Engineer: This site on the bacterial chemotaxis protein CheZ is mostly helical, and it mixes greasy side chains with charged and polar ones. How does a nanobody cover the first kind while satisfying the second?

The target is: MSAELTLLFLEKRVEASRLCASITEPFATGTEPAEPDNLAGDFLQVTSELEGSLAELKKLNDGLEKDRTLEAGDIRHVRGRIATAVGEIARAAQDFAAQIRFFEAMNPNDAAKTKPALDKFDEIEKSTREFTVPEDGPEEGEELAPADETGLSPDEDVDPMLM

The starting nanobody is: QVQLVESVGGLVQPGDSLRLSCAASGPTFSILISAWFRQVPGKEREFVSHINSRGGTKYADSVEGRFTISRDSAKRTVYLQMNTLAPEDTAAYYCAALVRVFDDDGGSRIEDSWGQGTLVTVSS

The predicted pose of the binder on its target:
């Protein structure tokens, strides 16, 4: 599957996770209260989906320069779309955290059931910020020519990046 | 971001009624849930009532039968009618809402929004 097709799939999966009606509808609009254990399970399922999507986006990003079907301009374009998709994951984590906080305010006796999901959404948001920082370490202050010594890791992570 | 502003509360006598209102304003948004909470100084905030987007309501046991939540969607205002007030209803009352805010680019986000609170005192 090409990098662009893989990215399109991940973009759609993230969008679906953000719009999961099964959590929003019963919580916000239902005539019968959502069962707190089922609601907590639904939130945890969304955390698993977002974590999976973030992991796949990191894998795609790390592999872009080894993809022989991509030119340098395509790599930059795809990385821009990856950054946008990671931003959408952060937004989703924030949206679900807001929903959980409001649920816990209305149902304090059930807060312990939803707290694990809230903590995971906060952790996901933190992970997206770490992903989008271009300087992950001072050791990479300059973009090096492809590493060559290892043979299997032609570290072409040429941040064109230049400047 | 959505702002919620409660009406001025007041000092009332036991047995009196009081109606609170909470007006919502901001960019383009829709309200998913509106709610009232109250807090007695030194105690944890407690749930009073909510109304969802379909008009379904829920009340805390301590106020059911005496308080009524309602809304006027055209005015984007939610109300709490408090009847048969007693000294134990003395508290700061907060309106809150879970809202969806629409961005100019077609996206949206969900926020929880809170009013500043308004004091209701029922004399003993």

Analyst: Structures and outcomes here are computed, not measured. Numbering runs sequentially along each chain, without an antibody scheme. Initially, binder Ile33, Ala35, Ala96 and Leu98 surround target Phe102, while binder Phe37, Phe47, His50 and Trp114 cover target Ala105 and Met106. CDR3 also reaches the target's charged residues.

Engineer: What happens with serine 53 to valine in CDR2 and aspartate 112 to tryptophan in CDR3?

Analyst: The pair ranks far worse, with no reliable pose. Binder Ser53 only grazes target Ala28, but binder Asp112 forms a salt bridge with target Arg101. A bulky indole may not fit there, though either mutation could be responsible.

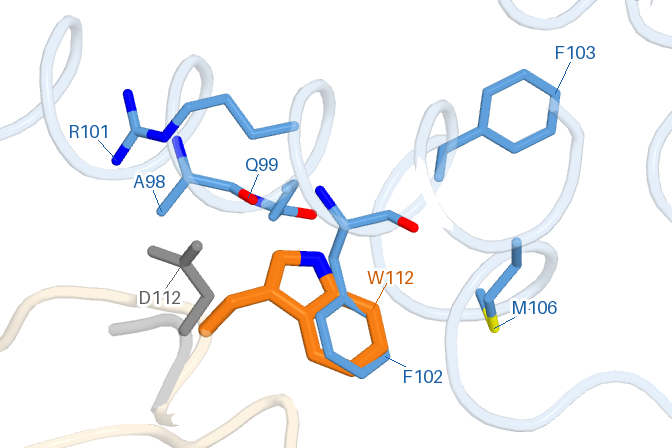
Aspartate 112 to tryptophan, overlaid on the earlier pose near target Arg101 and Phe102, with the old side chain gray, the new orange and the target blue. Only one of the repeated predictions is pictured each time, with dashes for its possible hydrogen bonds; the text goes by what most predictions agree on, which may be fewer bonds.

Engineer: And arginine 54 to glutamine in CDR2, with arginine 109 to threonine in CDR3?

Analyst: They come out level, so the incumbent stays. Both arginines make only glancing contact. The replacements pack against target Thr29 and Arg91 respectively, and neighbouring CDR2 residues gain contacts, without net benefit.

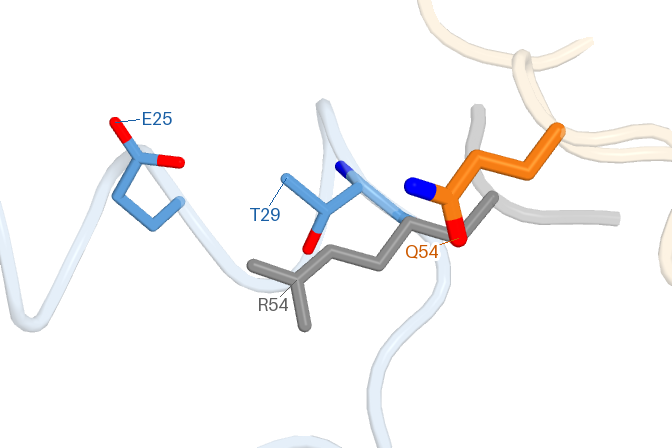
Arginine 54 to glutamine, with target Glu25 and Thr29.

Engineer: What about leucine 98 to asparagine and isoleucine 110 to valine, both in CDR3?

Analyst: That falls far behind in the prediction, and no convincing complex emerges. Binder Leu98 lies against target Phe27, Ala98, Gln99 and Phe102, largely greasy surroundings that probably suit an amide poorly. Valine also trims the side chain resting on target Asp95 and Gln99.

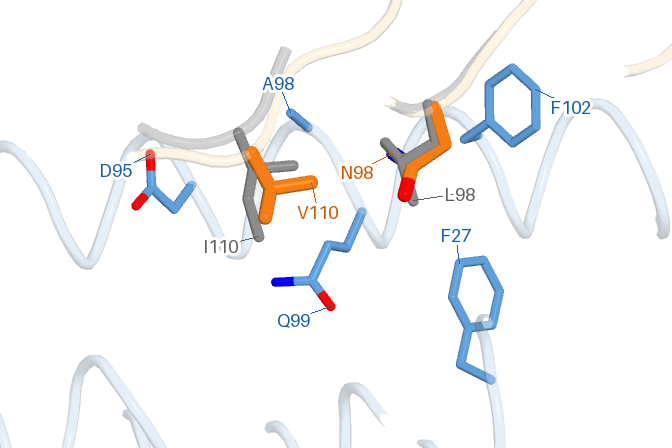
Leucine 98 to asparagine and isoleucine 110 to valine, overlaid on the earlier pose near target Phe27, Asp95 and Phe102.

Engineer: Serine 108 to arginine with arginine 109 to isoleucine, in the same loop?

Analyst: This step ranks worse. Binder residue 108 keeps its backbone hydrogen bond to target Arg18 but now puts a positive charge beside it. Repulsion may outweigh binder Ile109's new packing on target Arg91.

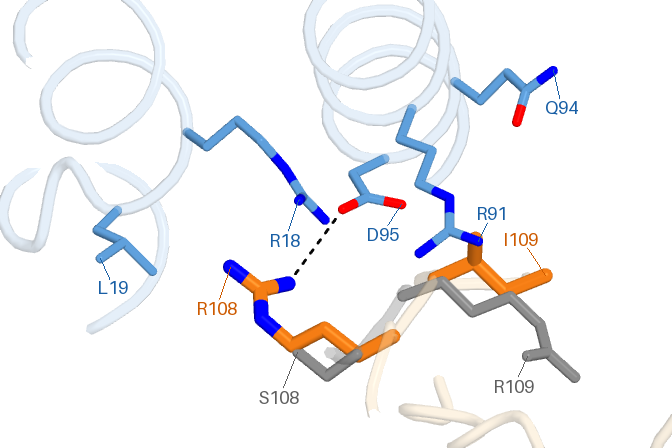
Serine 108 to arginine and arginine 109 to isoleucine, with target Arg18, Arg91 and Asp95.

Engineer: How do alanine 97 to tryptophan and isoleucine 110 to arginine fare in CDR3?

Analyst: They come out behind. Binder Arg110 keeps the isoleucine's contacts, adding salt bridges to target Glu25 and Asp95 and a hydrogen bond to Gln99. Binder Trp97, like the alanine, merely brushes target Phe102. The pose shifts, but the contacts don't explain the loss.

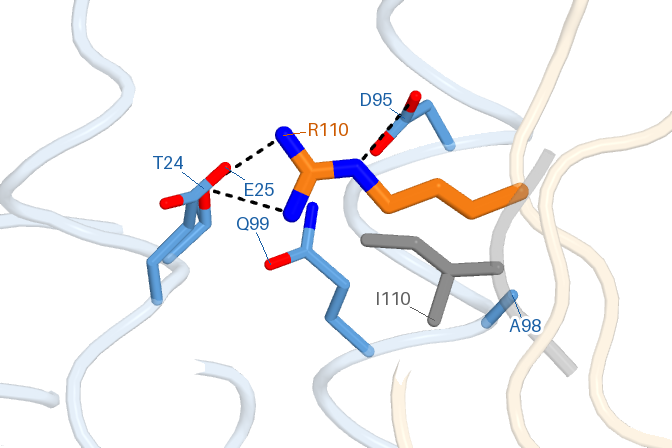
Isoleucine 110 to arginine, with target Glu25, Asp95 and Gln99.

Engineer: Suppose arginine 54 to lysine accompanies leucine 98 to asparagine?

Analyst: The design ranks far worse and has no dependable pose. Lysine preserves the charge at a marginal contact with target Thr29. Asparagine is common to this step and an earlier collapse, so lost hydrophobic packing on target Phe27 and Phe102 is the likelier cause.

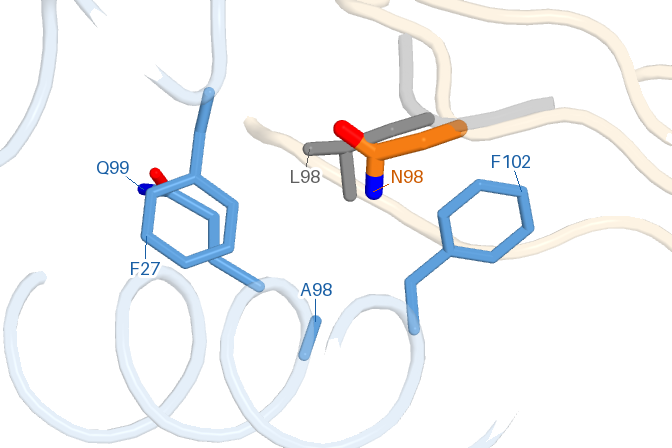
Leucine 98 to asparagine, with target Phe27, Ala98, Gln99 and Phe102.

Engineer: What of serine 53 to alanine with aspartate 112 to glutamate?

Analyst: This pair ranks better and becomes the incumbent. Binder Ala53 skims target Phe27 and Ala28, and binder Asn52 gains packing on target Gly30. Binder Glu112 gives up the salt bridge, only lightly touching target Ala98, Arg101 and Phe102. CDR2 may settle more closely, but neither mutation can be credited alone.

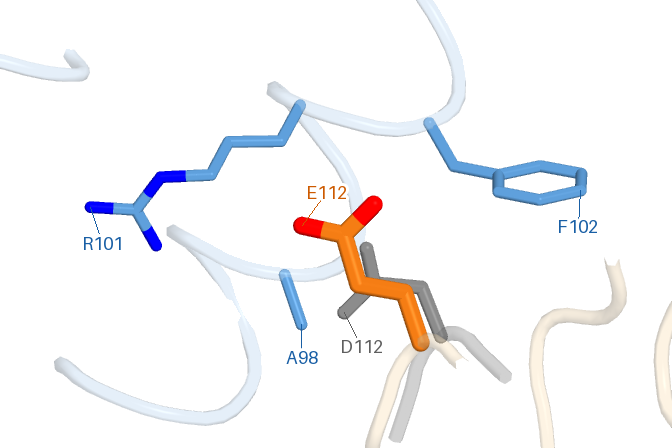
Aspartate 112 to glutamate, with target Ala98, Arg101 and Phe102.

Engineer: From there, glycine 107 to serine and glutamate 111 to glutamine in CDR3?

Analyst: The ranking is essentially unchanged, and neither is kept. Both positions start without steady contact. Binder Ser107 hydrogen-bonds to target Arg91 and binder Gln111 grazes target Ala98, while binder Asn52 loses its packing on target Gly30, perhaps cancelling any gain.

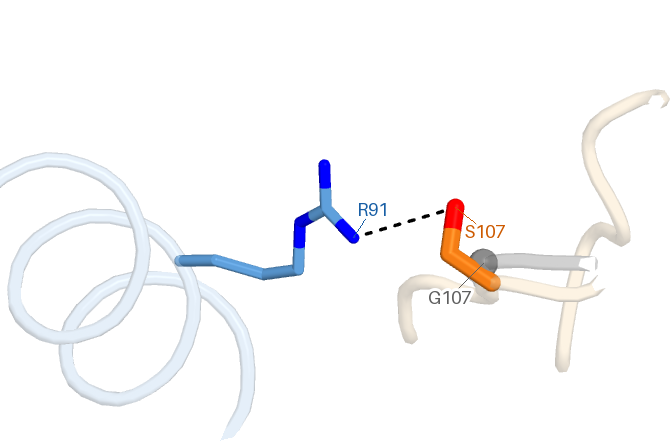
Glycine 107 to serine, with target Arg91.

Engineer: And alanine 96 to leucine with arginine 109 to serine, again in CDR3?

Analyst: They land far behind, without a credible pose. Binder Ala96 already packs against target Phe102, so leucine may overfill the space. Serine also removes the long side chain that, in the incumbent, rests on target Arg91.

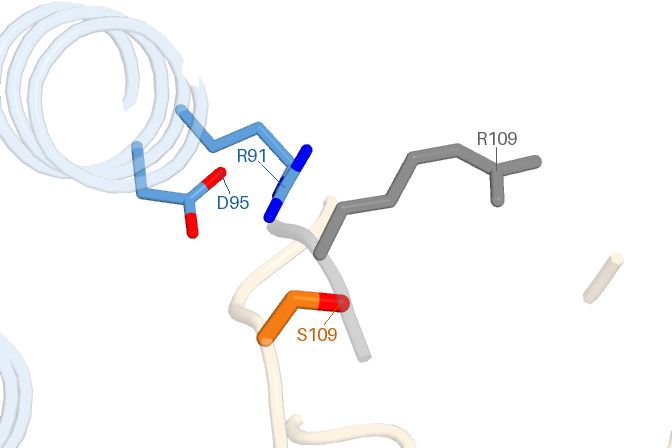
Arginine 109 to serine, with target Arg91 and Asp95.

Engineer: What about asparagine 52 to lysine in CDR2, with alanine 96 to isoleucine?

Analyst: The result ranks far worse, and the pose is again unresolved. A second enlargement of binder Ala96 supports crowding at target Phe102. However, a long, charged lysine could also disturb binder Asn52's fit against target Gly30.

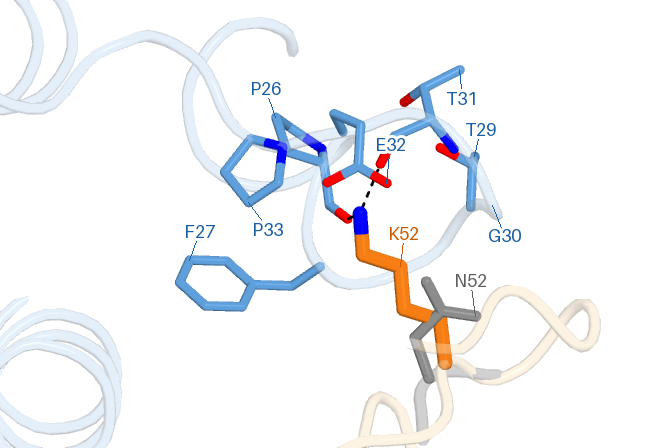
Asparagine 52 to lysine, beside the target stretch from Pro26 to Pro33.

Engineer: Alanine 35 to isoleucine in CDR1, together with aspartate 103 to glutamine in CDR3?

Analyst: The prediction puts them far behind, with no trustworthy placement. Binder Ala35 also packs on target Phe102, where a branched side chain may clash. Glutamine removes the charge behind binder Asp103's salt bridge to target Arg91, so the cause is ambiguous.

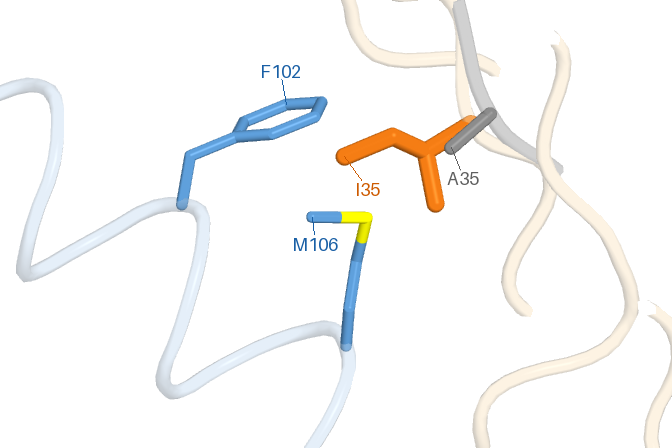
Alanine 35 to isoleucine, overlaid on the earlier pose near target Phe102 and Met106.

Engineer: How about alanine 97 to threonine and serine 108 to asparagine?

Analyst: That ranks worse. Binder residue 97 still scarcely meets target Phe102, and the backbone hydrogen bond from binder residue 108 moves from target Arg91, its partner in the incumbent, to Arg18. Larger side chains might reshape the loop, but the contacts offer no clear explanation.

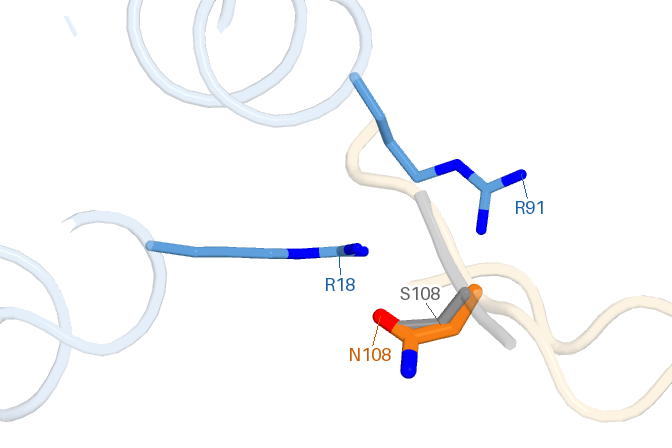
Serine 108 to asparagine, with target Arg18 and Arg91.

Engineer: And serine 108 to glutamine with isoleucine 110 to tryptophan?

Analyst: These come out far behind, with no settled pose. Binder Ile110 packs on target Asp95 and Gln99 and hydrogen-bonds to Asp95 through its backbone. Tryptophan could pry that apart, though every enlargement of binder Ser108 also accompanies a loss.

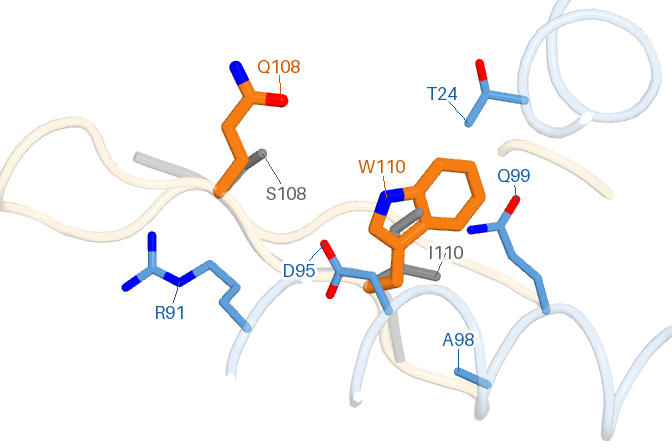
Serine 108 to glutamine and isoleucine 110 to tryptophan, overlaid on the earlier pose near target Arg91, Asp95 and Gln99.

Engineer: What does arginine 54 to lysine do with glutamate 111 to phenylalanine?

Analyst: The pair comes out ahead and is the new incumbent. Binder Lys54 packs on target Thr29 and Gly30, as the arginine does by this stage. Binder Phe111 just reaches target Ala98, whereas glutamate has no steady contact. Binder Arg109 gains a hydrogen bond to target Gln94 and a salt bridge to Asp95, while binder Asp103 loses its bridge to target Arg91. Removing an acid may free Arg109 to engage the target, though the mutations aren't separated.

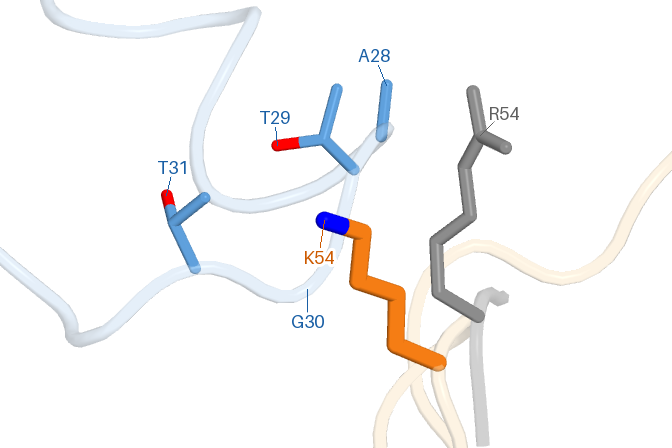
Arginine 54 to lysine, with target Ala28, Thr29, Gly30 and Thr31.

Engineer: Then isoleucine 33 to valine in CDR1, with alanine 97 to arginine?

Analyst: This ranks worse. Binder Val33 keeps target Phe102 but trades Met106 for Phe27, and binder Arg97 adds nothing to the alanine's faint contact with Phe102. Poorer coverage of the methionine may matter, as may bulk at 97.

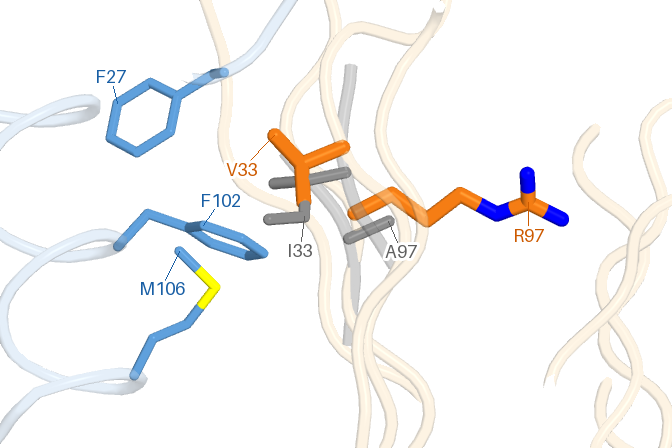
Isoleucine 33 to valine and alanine 97 to arginine, with target Phe27, Phe102 and Met106.

Engineer: And asparagine 52 to leucine with glutamate 112 to aspartate?

Analyst: They finish far behind the incumbent. Binder Asn52 now hydrogen-bonds to the backbone of target Gly30. Leucine's side chain cannot, and only brushes target Phe27, Gly30 and Thr31. Binder Asp112 grazes target Ala98 and Phe102 without recovering its salt bridge. Since the starting design accommodates aspartate, leucine is the stronger suspect.

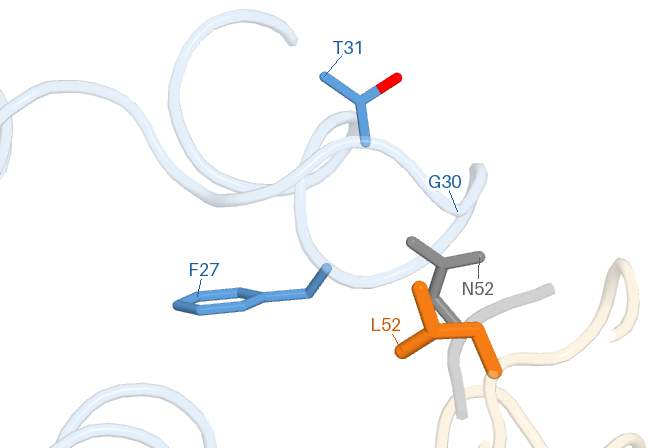
Asparagine 52 to leucine, with target Phe27, Gly30 and Thr31.

Engineer: Where does that leave the design?

Analyst: The best carries serine 53 to alanine, arginine 54 to lysine, glutamate 111 to phenylalanine and aspartate 112 to glutamate. It ranks better than the start, with a moderately confident predicted interface.

Its sequence is: QVQLVESVGGLVQPGDSLRLSCAASGPTFSILISAWFRQVPGKEREFVSHINAKGGTKYADSVEGRFTISRDSAKRTVYLQMNTLAPEDTAAYYCAALVRVFDDDGGSRIFESWGQGTLVTVSS

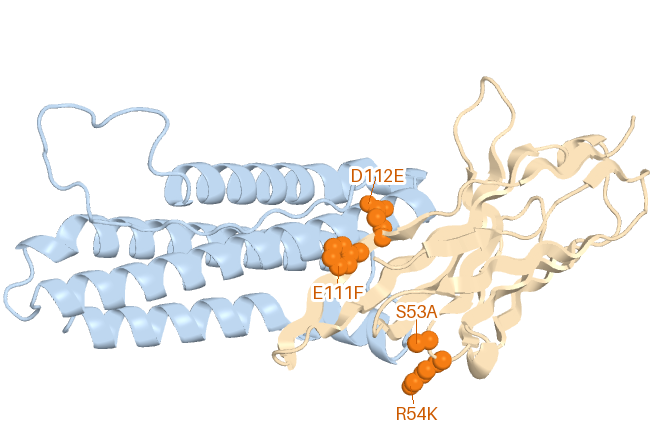
The whole final complex, with the target pale blue, the binder pale orange and side chains that differ from the start as orange spheres.

Engineer: What does this target want from a binder?

Analyst: The predictions favor closely fitted hydrophobic cover for target Phe27, Phe102, Ala105 and Met106: binder Ile33 and Leu98, small alanines at 35 and 96, His50, and the framework aromatics Phe37, Phe47 and Trp114. Around that, they favor binder Asn52's amide at target Gly30, a small Ser108 near target Arg18, and binder Arg109 and Ile110 along target Asp95.

With mutations always paired, individual preferences remain inferences. The predictions disfavor bulk at binder positions 35, 96, 97 and 108, a polar residue at 98, replacing Asn52 or Ile110, and positive charge beside target Arg18. Salt bridges alone are a poor guide, since both improving steps give one up and a step that adds them ranks worse.